# Side-chain replacements in a minibinder against bacterial hemerythrin

A phenylalanine on the N-terminal loop of the target, a bacterial hemerythrin, marked the site studied here, alongside a helical surface of mixed aromatic, aliphatic and polar residues. The structures and binding effects below were inferred by computation, and none was observed experimentally.

Target sequence: MKTEFFPWKEEYSVKVKEIDDQHKVLIKLLNKLYDAFMKKEHSTIIGDIIQELTDYASYHFGTEEKYFKRFNYKESEKHLSEHKIFTEKVNEFKKEYEKNKSALTFTIINFLRDWLKNHILISDKKYSDFFAQNGIK

Starting binder, 89 residues: QEEEEDEEEREELLEELEYYLEFMEGMLKFELEDSPFVSPEKRKKFKKMLKSVNKLRRKVKNGKSTPSLKELRKAIFDLMEEFQEVLQQ

Folding the sequences together gives this model.
């Protein structure tokens, strides 16, 4: 494939370098997962990529939650619920993957793409102005 | 020996094409049934692509020669490229 499954675009920036860098890593991992499916990689390799993406997402959520707490971001509860939904859904996918490895491929990649796009474009953008007003870069 | 090698190649190609068609079906059904980011224009394109997947799946099942399956592989990859392009619109 000539194009990335989910390319980074500058419009995704939330104007905070640490967060933008973490979003780029998440996007890179999603594209790596898609490429692995398209190459028909072994299920162990695919499972490792899913785990790596999950672990990094948890790290990224921790970064956002630190900022929300430090600066008392008013919409943090809505944002945290999105983190919880992601975590719960990915745990469900992991359990299904352990039972039937072929059942996860299409469902998890589609969920991750749509969740990540919504998270970056809508939810994380909402805090961009707030973080800028507090001098976060 | 030659006949056995041709049959092995055909069987490997069948497995490959079925994998990609199943993957495409799953991706398209998700976009049509579950995705919140699908405009009416994209939905129409995805529905047409899903019909194409169904037609290609039947042609793969009816494909009896390696050359005919290789032509179908090209059509499947062209469809996959179109899908990625529509996704990014």
């Amino acid at each position: 494939m000539k194009t990335e499954f989910f390319p980074w675009k500058e419009e995704y920036s939330v104007k905070v370098k640490e967060i933008d860098d973490q979003h780029k890593v998440l996007i890179k991992l999603l594209n790596k997962l898609y490429d692995a499916f398209m190459k028909k990689e072994h299920s162990t390799i695919i499972g490792d990529i899913i785990q790596e993406l999950t672990d990094y997402a948890s790290y990224h959520f921790g970064t956002e939650e630190k900022y929300f707490k430090r600066f008392n971001y008013k919409e943090s509860e809505k944002h945290l619920s999105e983190h919880k939904i992601f975590t719960e859904k990915v745990n469900e996918f992991k359990k299904e993957y352990e039972k039937n490895k072929s059942a996860l491929t299409f469902t998890i990649i589609n969920f991750l793409r749509d969740w990540l796009k919504n998270h970056i474009l809508i939810s994380d953008k909402k805090y961009s102005d707030f973080f800028a007003q507090n001098g976060i870069k | 020996q030659e006949e056995e090698e041709d049959e092995e190649e055909r069987e490997e190609l069948l497995e490959e094409l079925e994998y990609y068609l199943e993957f495409m079906e799953g991706m398209l059904k998700f976009e049509l049934e579950d995705s919140p980011f699908v405009s009416p224009e994209k939905r129409k394109k995805f529905k047409k692509m899903l019909k194409s997947v169904n037609k290609l799946r039947r042609k793969v099942k009816n494909g009896k020669s390696t050359p005919s399956l290789k032509e179908l592989r090209k059509a499947i990859f062209d469809l996959m490229e179109e899908f990625q392009e529509v996704l990014q619109q």

In the starting model, the binder's helix 1 lay against target Phe37, Met38, Phe106 and Asn110, while helix 3 reached target Tyr34 and the loop around Phe5. Each step applied one or more replacements to the best design so far and was judged against it.

## Step 1: L87E

With L87E applied, binding to the target was predicted to be reduced. Binder Leu87, on helix 3, had rested against target Phe5, and the variant could not be placed reliably. A carboxylate was probably a poor substitute for a hydrocarbon beside that aromatic ring. Leucine stayed.

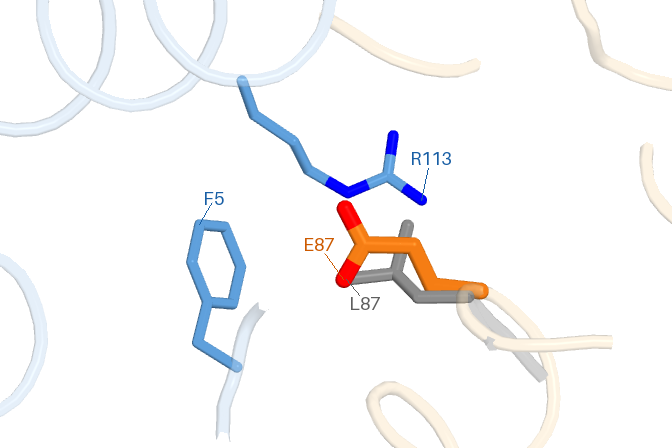
L87E laid onto the earlier pose, with the old side chain gray, the new one orange, and target Phe5 and Arg113 blue. Only one of the repeated predictions is pictured each time, with dashes for its possible hydrogen bonds; only those that persist from model to model count as bonds in the text.

## Step 2: Y19F+E22A

In the modelled complex, Y19F+E22A was an affinity-reducing change. On helix 1, binder Tyr19 had hydrogen-bonded to the backbone of target Phe37 and leaned against Lys40, while binder Glu22 only grazed target Phe106. No dependable pose emerged. Losing the tyrosine hydroxyl was a plausible cause, though the pairing left this open. Neither replacement was kept.

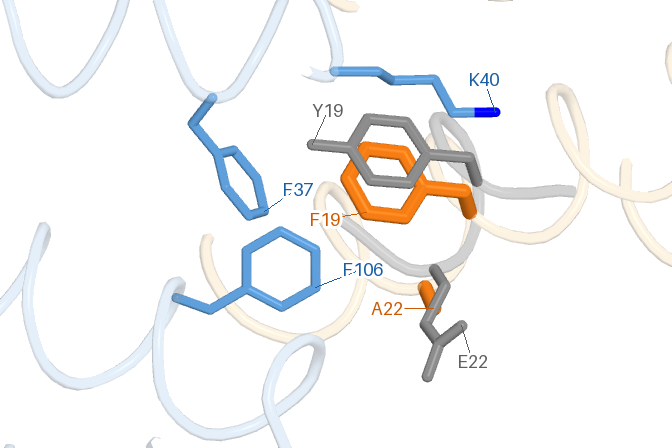
Y19F+E22A near target Phe37, Lys40 and Phe106.

## Step 3: E16D+Q88N

According to the prediction, E16D+Q88N made the binder better at holding the target. On helix 1, binder Asp16 formed a salt bridge with target Lys40, which glutamate had scarcely reached. On helix 3, Gln88 had touched target Thr3 and Pro7 and bonded to the Glu4 backbone. Asn88 kept Pro7, bonded instead to the Phe5 backbone, and used its own backbone to bond with target Lys9.

Binder Phe37 lost contact with target Lys117. The shorter side chains apparently positioned their polar groups better, though their contributions could not be separated. Both were carried forward.

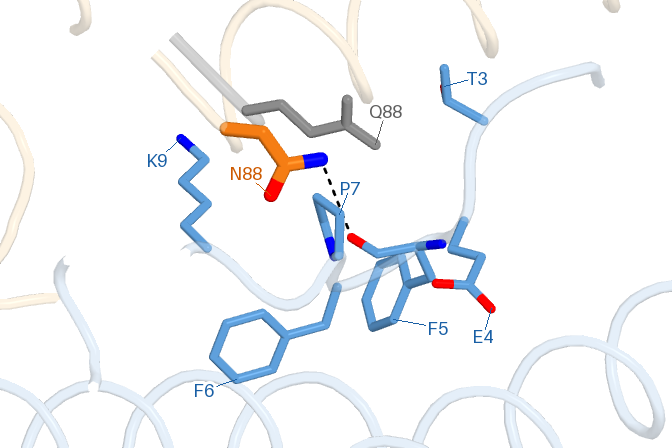
Q88N beside the target loop from Thr3 to Lys9.

## Step 4: F37Y

With F37Y applied, predicted binding was roughly maintained. The binder's Phe37, in a loop, had touched target Asp114, Asn118 and Ile122. Tyrosine added a hydrogen bond to Asn118 but gave up Ile122, perhaps an even trade. Phenylalanine stayed.

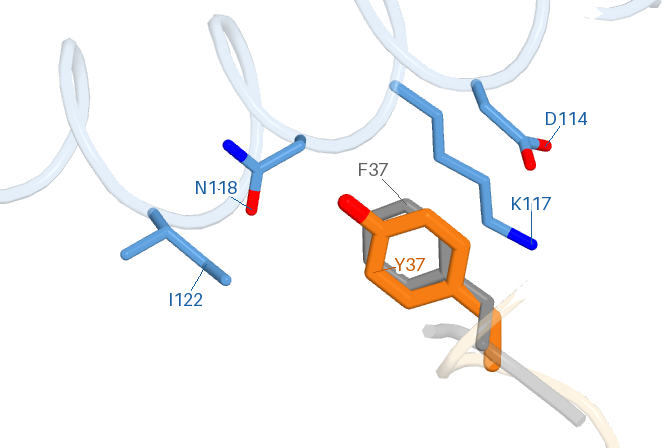
F37Y near target Asp114, Lys117, Asn118 and Ile122.

## Step 5: Y19E

Y19E was computed to be an affinity-reducing change. Binder Glu19 lost the tyrosine's contacts with target Phe37 and Lys40 and met Phe106 instead, as the pose shifted. Binder Phe23 gained target Phe5 and Asn110, and binder Glu31 formed a salt bridge with target Lys117.

However, binder Tyr20 and Phe23 lost their respective hydrogen bond and packing with target Met38, and binder Met27 left target Asn110. Tyr19 therefore seemed to help hold helix 1 in register, and it was retained.

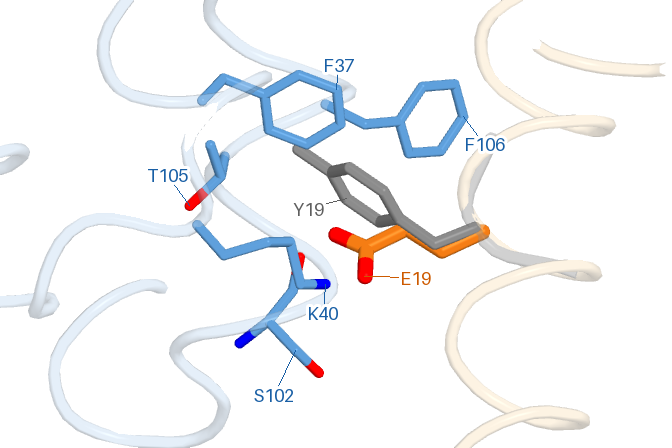
Y19E with the old binder laid onto the new pose, near target Phe37, Lys40 and Phe106.

## Step 6: K42M+M80S

According to the prediction, K42M+M80S left the binder worse at holding the target. Replacing binder Lys42, on helix 2, removed a positive charge near target Lys117, and binder Phe37 regained contact with that lysine. On helix 3, Met80 had lain against target Met1 and Met38, whereas serine only brushed Tyr34. A hydroxyl may have suited these nonpolar surroundings poorly, but either replacement could have been responsible. Both were dropped.

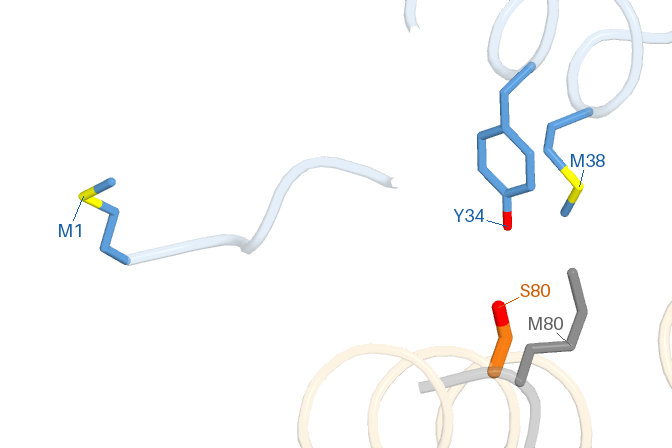
M80S near target Met1, Tyr34 and Met38.

## Step 7: Y20I+K42Y

With Y20I+K42Y applied, binding was expected to be sharply reduced. Binder Tyr20, on helix 1, had covered target Met38 and bonded to its backbone, while binder Lys42 had sat near target Lys117. The variant had no trustworthy placement. Isoleucine branches close to the backbone and may have fitted badly, but the new tyrosine at 42 was also a suspect. The pair was discarded.

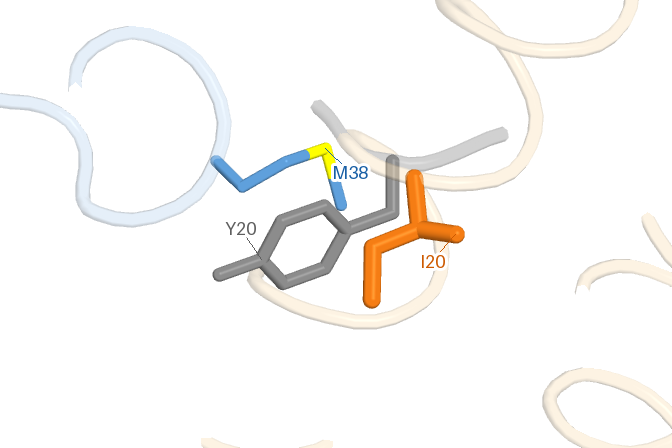
Y20I beside target Met38.

## Step 8: Y19H+N88K

For the modelled complex, Y19H+N88K was a strongly affinity-reducing change. It altered binder residues that had hydrogen-bonded to the target backbone, Tyr19 at Phe37 and Asn88 at Phe5, and the pose became uncertain. Histidine has less reach than tyrosine, and lysine lacks asparagine's compact amide, so both anchors may have suffered. Neither replacement was kept.

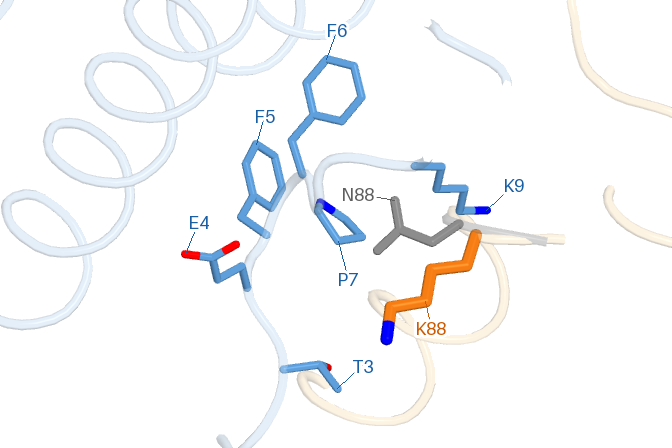
N88K laid onto the earlier pose, beside target Phe5, Pro7 and Lys9.

## Step 9: P36F+E81A

P36F+E81A was predicted to make the binder no better or worse at holding the target. Binder Pro36, in the loop, had skimmed target Asp114, and phenylalanine did little more than skim Asp114 and Asn118. On helix 3, alanine lost Glu81's faint contact with target Met1. Both positions appeared peripheral in this design, which was left unchanged.

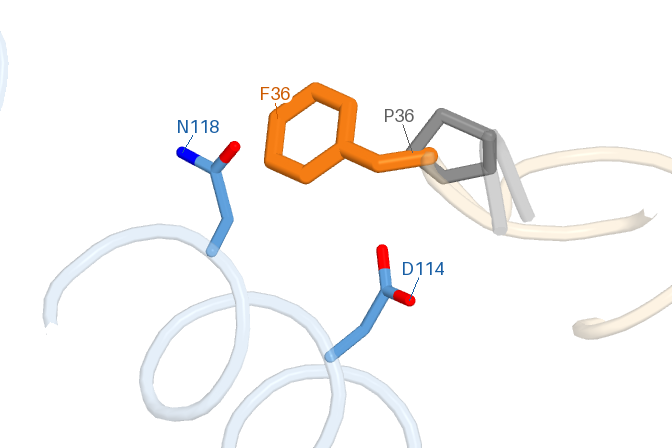
P36F near target Asp114 and Asn118.

## Step 10: L87P

With L87P applied, predicted binding fell steeply. Binder Leu87 had by now been touching both target Phe5 and Arg113, and the proline variant yielded no credible pose. As with glutamate, the leucine's nonpolar reach was gone. Proline also lacks a backbone NH and may have distorted the end of helix 3. Leucine stayed.

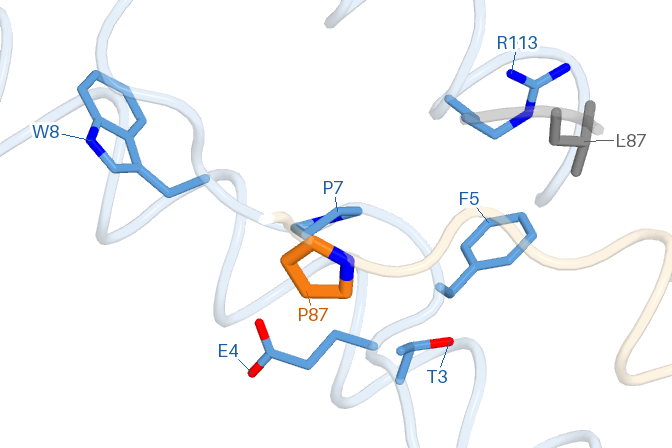
L87P laid onto the earlier pose, near target Phe5, Trp8 and Arg113.

## Step 11: Y19F+Q84E

Y19F+Q84E was modelled as an affinity-reducing change. Binder Phe19 touched target Phe37 and Lys40 but could not make the tyrosine's hydrogen bond. On helix 3, Glu84 exchanged glutamine's contact with target Phe5 for packing and a hydrogen bond with Tyr34.

Elsewhere, binder Ser35 lost its bond to target Asp114, and binder Glu31 moved clear of that like charge. Binder Phe37 gained target Lys117, and binder Asn88 bonded to the target's Glu4 backbone. The missing hydroxyl at 19 or a charge among aromatic rings might have outweighed the gains. Both replacements were dropped.

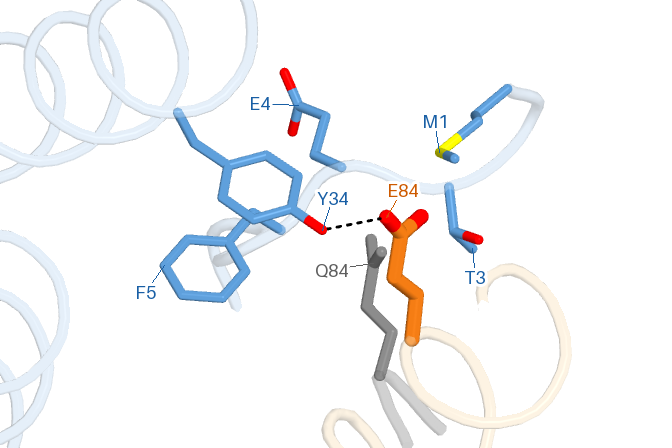
Q84E near target Thr3, Phe5 and Tyr34.

## Step 12: E22N+F30Y

According to the prediction, E22N+F30Y made the binder better at holding the target. Both positions lay on helix 1. Binder Asn22, like the glutamate before it, hardly met target Phe106. Binder Tyr30 preserved the ring's contacts with target Asn110 and Asp114 and added a hydrogen bond to Asp114. A hydroxyl facing a carboxylate offered the clearest explanation, although removing the charge at 22 may also have helped. Both were carried forward.

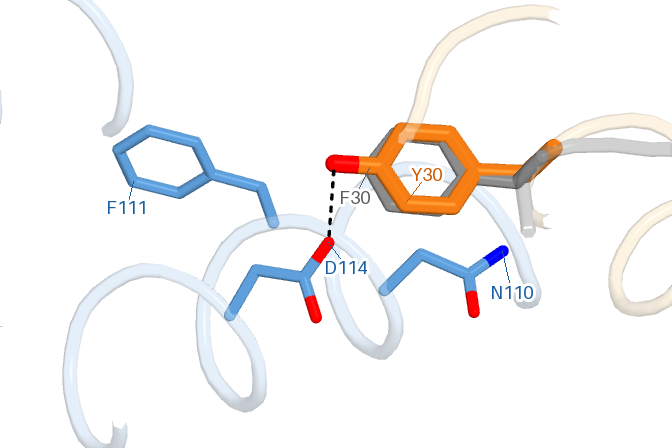
F30Y beside target Asn110, Phe111 and Asp114.

## Step 13: M27F+E81A

With M27F+E81A applied, binding was computed to be reduced. Binder Met27, on helix 1, had fitted among target Phe5, Phe106, Ile109 and Asn110. Phenylalanine kept the others but lost Phe106, and binder Ala81 again gave up a marginal contact with target Met1. Since E81A had belonged to a neutral pair in step 9, the rigid ring was the likelier problem. Neither was kept.

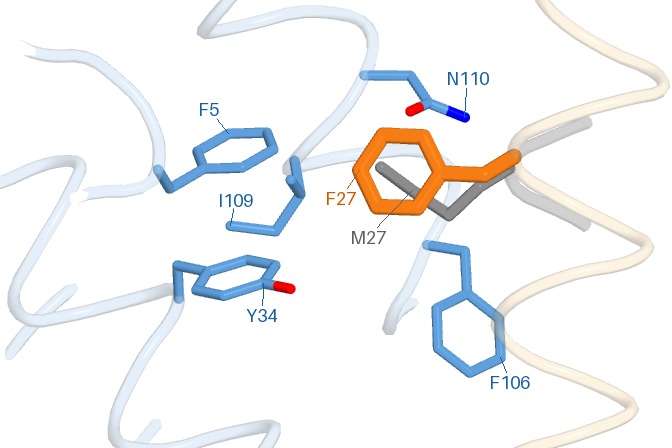
M27F among target Phe5, Phe106, Ile109 and Asn110.

## Step 14: Y19M+F37L

In the computed complex, Y19M+F37L was a strongly affinity-reducing change. Binder Tyr19 had touched target Phe37 and Lys40 and bonded to the former's backbone, while the binder's own Phe37 had touched target Asn118. With both rings removed, no convincing arrangement was found. Methionine could not reproduce the tyrosine's hydrogen bond, a possible but unisolated cause. The pair was discarded.

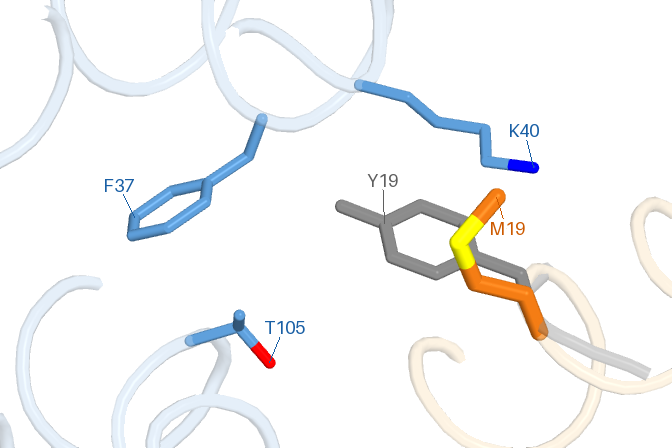
Y19M laid onto the earlier pose, near target Phe37, Lys40 and Thr105.

## Step 15: Q84V

Q84V was predicted to make the binder better at holding the target. In the best design so far, binder Gln84 had touched target Phe5 and Tyr34 and hydrogen-bonded to the latter. Valine gave up Tyr34 and settled against Thr3 and Phe5, while binder Tyr20 gained target Lys40. Compact nonpolar packing seemed to matter more here than the hydrogen bond. Val84 was carried forward.

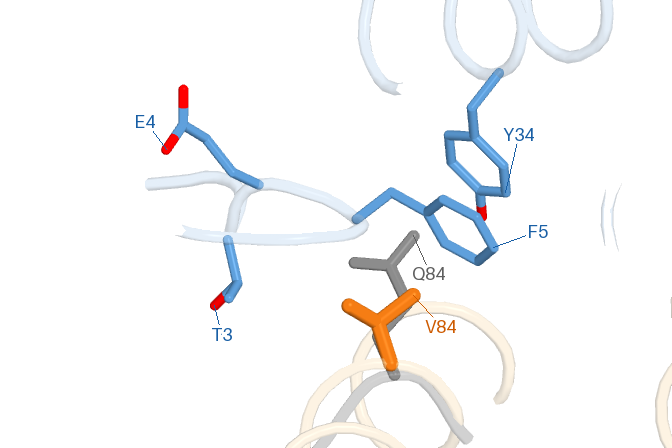
Q84V near target Thr3, Phe5 and Tyr34.

## Step 16: Y20L+S35D

With Y20L+S35D applied, predicted binding was enhanced. Binder Leu20 stayed against target Met38 but lost the backbone hydrogen bond and the Lys40 contact. In the loop, binder Asp35 lost serine's bond to target Asp114 and found no lasting partner. Binder Asn88 also lost a bond to target Arg113.

In return, binder Phe23 gained target Thr105 and Ile109, and binder Met80 gained target Tyr34. Binder Glu31 and Lys42 no longer sat near the like charges of target Asp114 and Lys117. Better overall seating may explain the result, which also suggested that the missing Tyr20 bond alone did not explain step 7. Both replacements were carried forward.

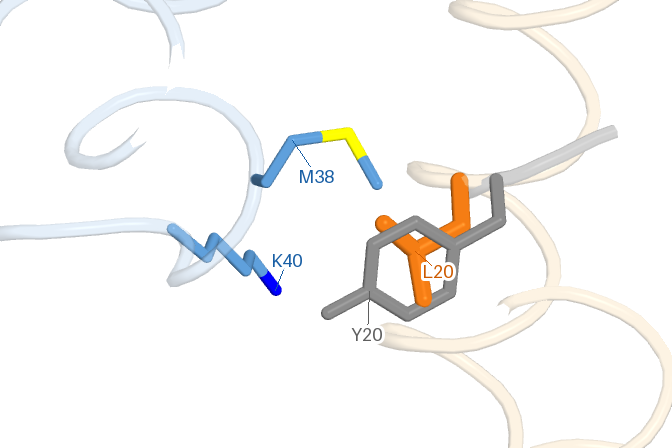
Y20L near target Met38 and Lys40.

## Step 17: M27L+E81Q

M27L+E81Q was modelled as a roughly affinity-neutral change. Binder Leu27 kept target Phe106 and Ile109 but lost Phe5 and Asn110, and the backbone of binder Gly26 bonded to Asn110. Binder Glu81 had by then formed hydrogen bonds to target Thr3, which glutamine exchanged for contact with Lys2. The contacts did not readily explain why these losses cost so little. The best design so far stood.

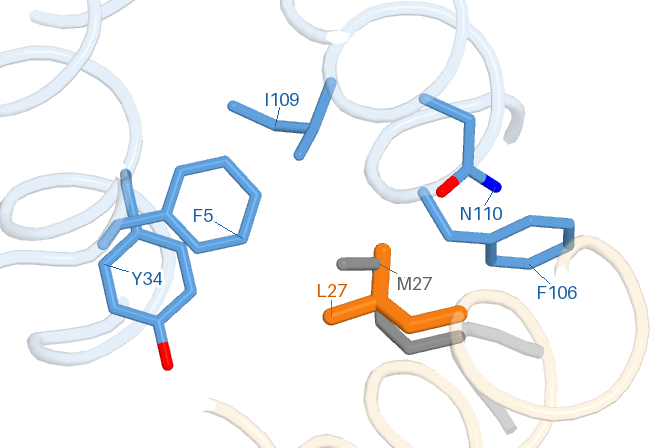
M27L among target Phe5, Phe106, Ile109 and Asn110.

## Step 18: M80A

According to the prediction, M80A made the binder better at holding the target. Binder Met80 had pressed against target Tyr34 and Met38, which alanine touched only lightly, but binder Val84 now reached Tyr34. Removing bulk may have let helix 3 settle more favorably. Serine, also small, had fared differently in step 6, but it was polar and came with K42M in an earlier design. Ala80 was carried forward.

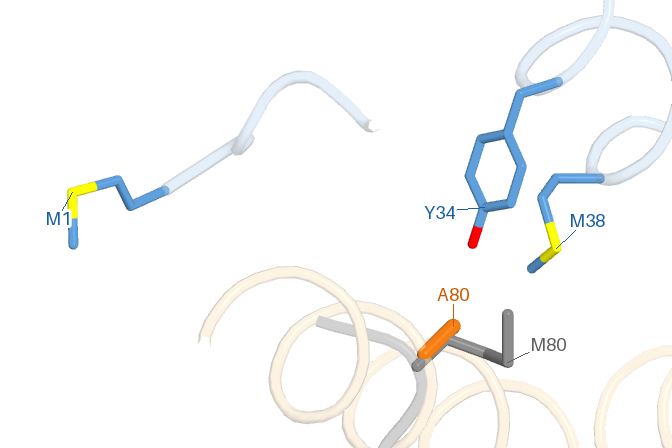
M80A near target Met1, Tyr34 and Met38.

## Step 19: Y19P+F23W

With Y19P+F23W applied, binding was predicted to be greatly reduced. Binder Phe23 had sat centrally on helix 1, among target Tyr34, Phe37, Met38, Thr105, Phe106 and Ile109, while binder Tyr19 held target Phe37 and Lys40. The variant could not be positioned with confidence. Tryptophan may have overfilled the space, and proline both removed the hydroxyl and risked kinking the helix. Neither was kept.

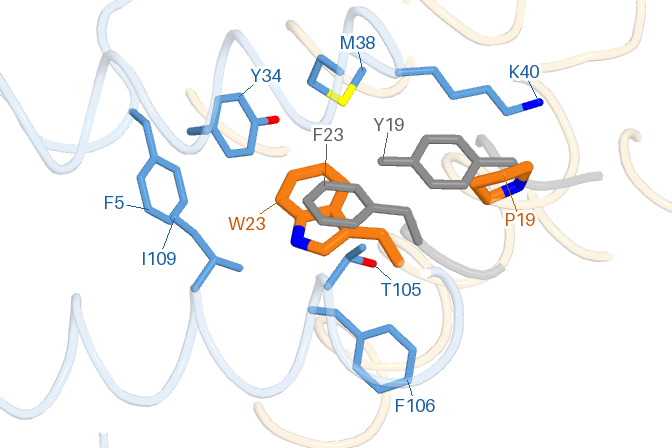
Y19P+F23W laid onto the earlier pose, near target Tyr34, Met38, Lys40 and Phe106.

## The best design and what the target favored

The best design overall came from step 18 and carried E16D+Y20L+E22N+F30Y+S35D+M80A+Q84V+Q88N. It was predicted to bind far better than the starting binder, with a confidently modelled interface.

Final binder: QEEEEDEEEREELLEDLEYLLNFMEGMLKYELEDDPFVSPEKRKKFKKMLKSVNKLRRKVKNGKSTPSLKELRKAIFDLAEEFVEVLNQ

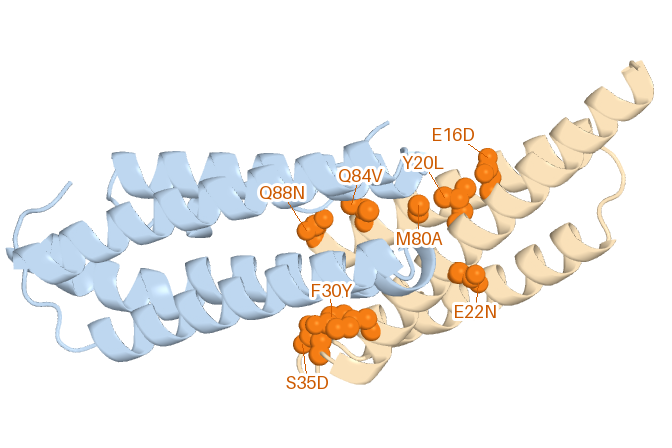
The final complex, with the target pale blue, the binder pale orange and side chains that differ from the start as orange spheres.

The predictions favored a nonpolar center. On helix 1, binder Phe23 occupied the patch between target Tyr34 and Phe106, Leu20 covered target Met38, and a pliable aliphatic residue at 27 met target Phe106 and Ile109. On helix 3, Val84 and Leu87 lay against target Phe5, Phe77 touched target Met38, and a small alanine was preferred to methionine at 80.

Around that center, the models favored precisely placed polar groups: binder Asp16 toward target Lys40, Tyr19 toward the target's Phe37 backbone, Tyr30 toward Asp114, and Asn88 toward the Phe5 backbone. Binder Glu81 bonded to target Thr3 but appeared replaceable, and the support for Asp16, Leu20, Tyr30 and Asn88 came from paired replacements.

The predictions argued most consistently against replacing binder Tyr19, and against charge or proline at 87. More tentatively, they disfavored larger rings at 23 or 27, isoleucine at 20, glutamate at 84 and lysine at 88. An added hydrogen bond did not guarantee better predicted binding, and giving one up could be worthwhile when nonpolar packing improved.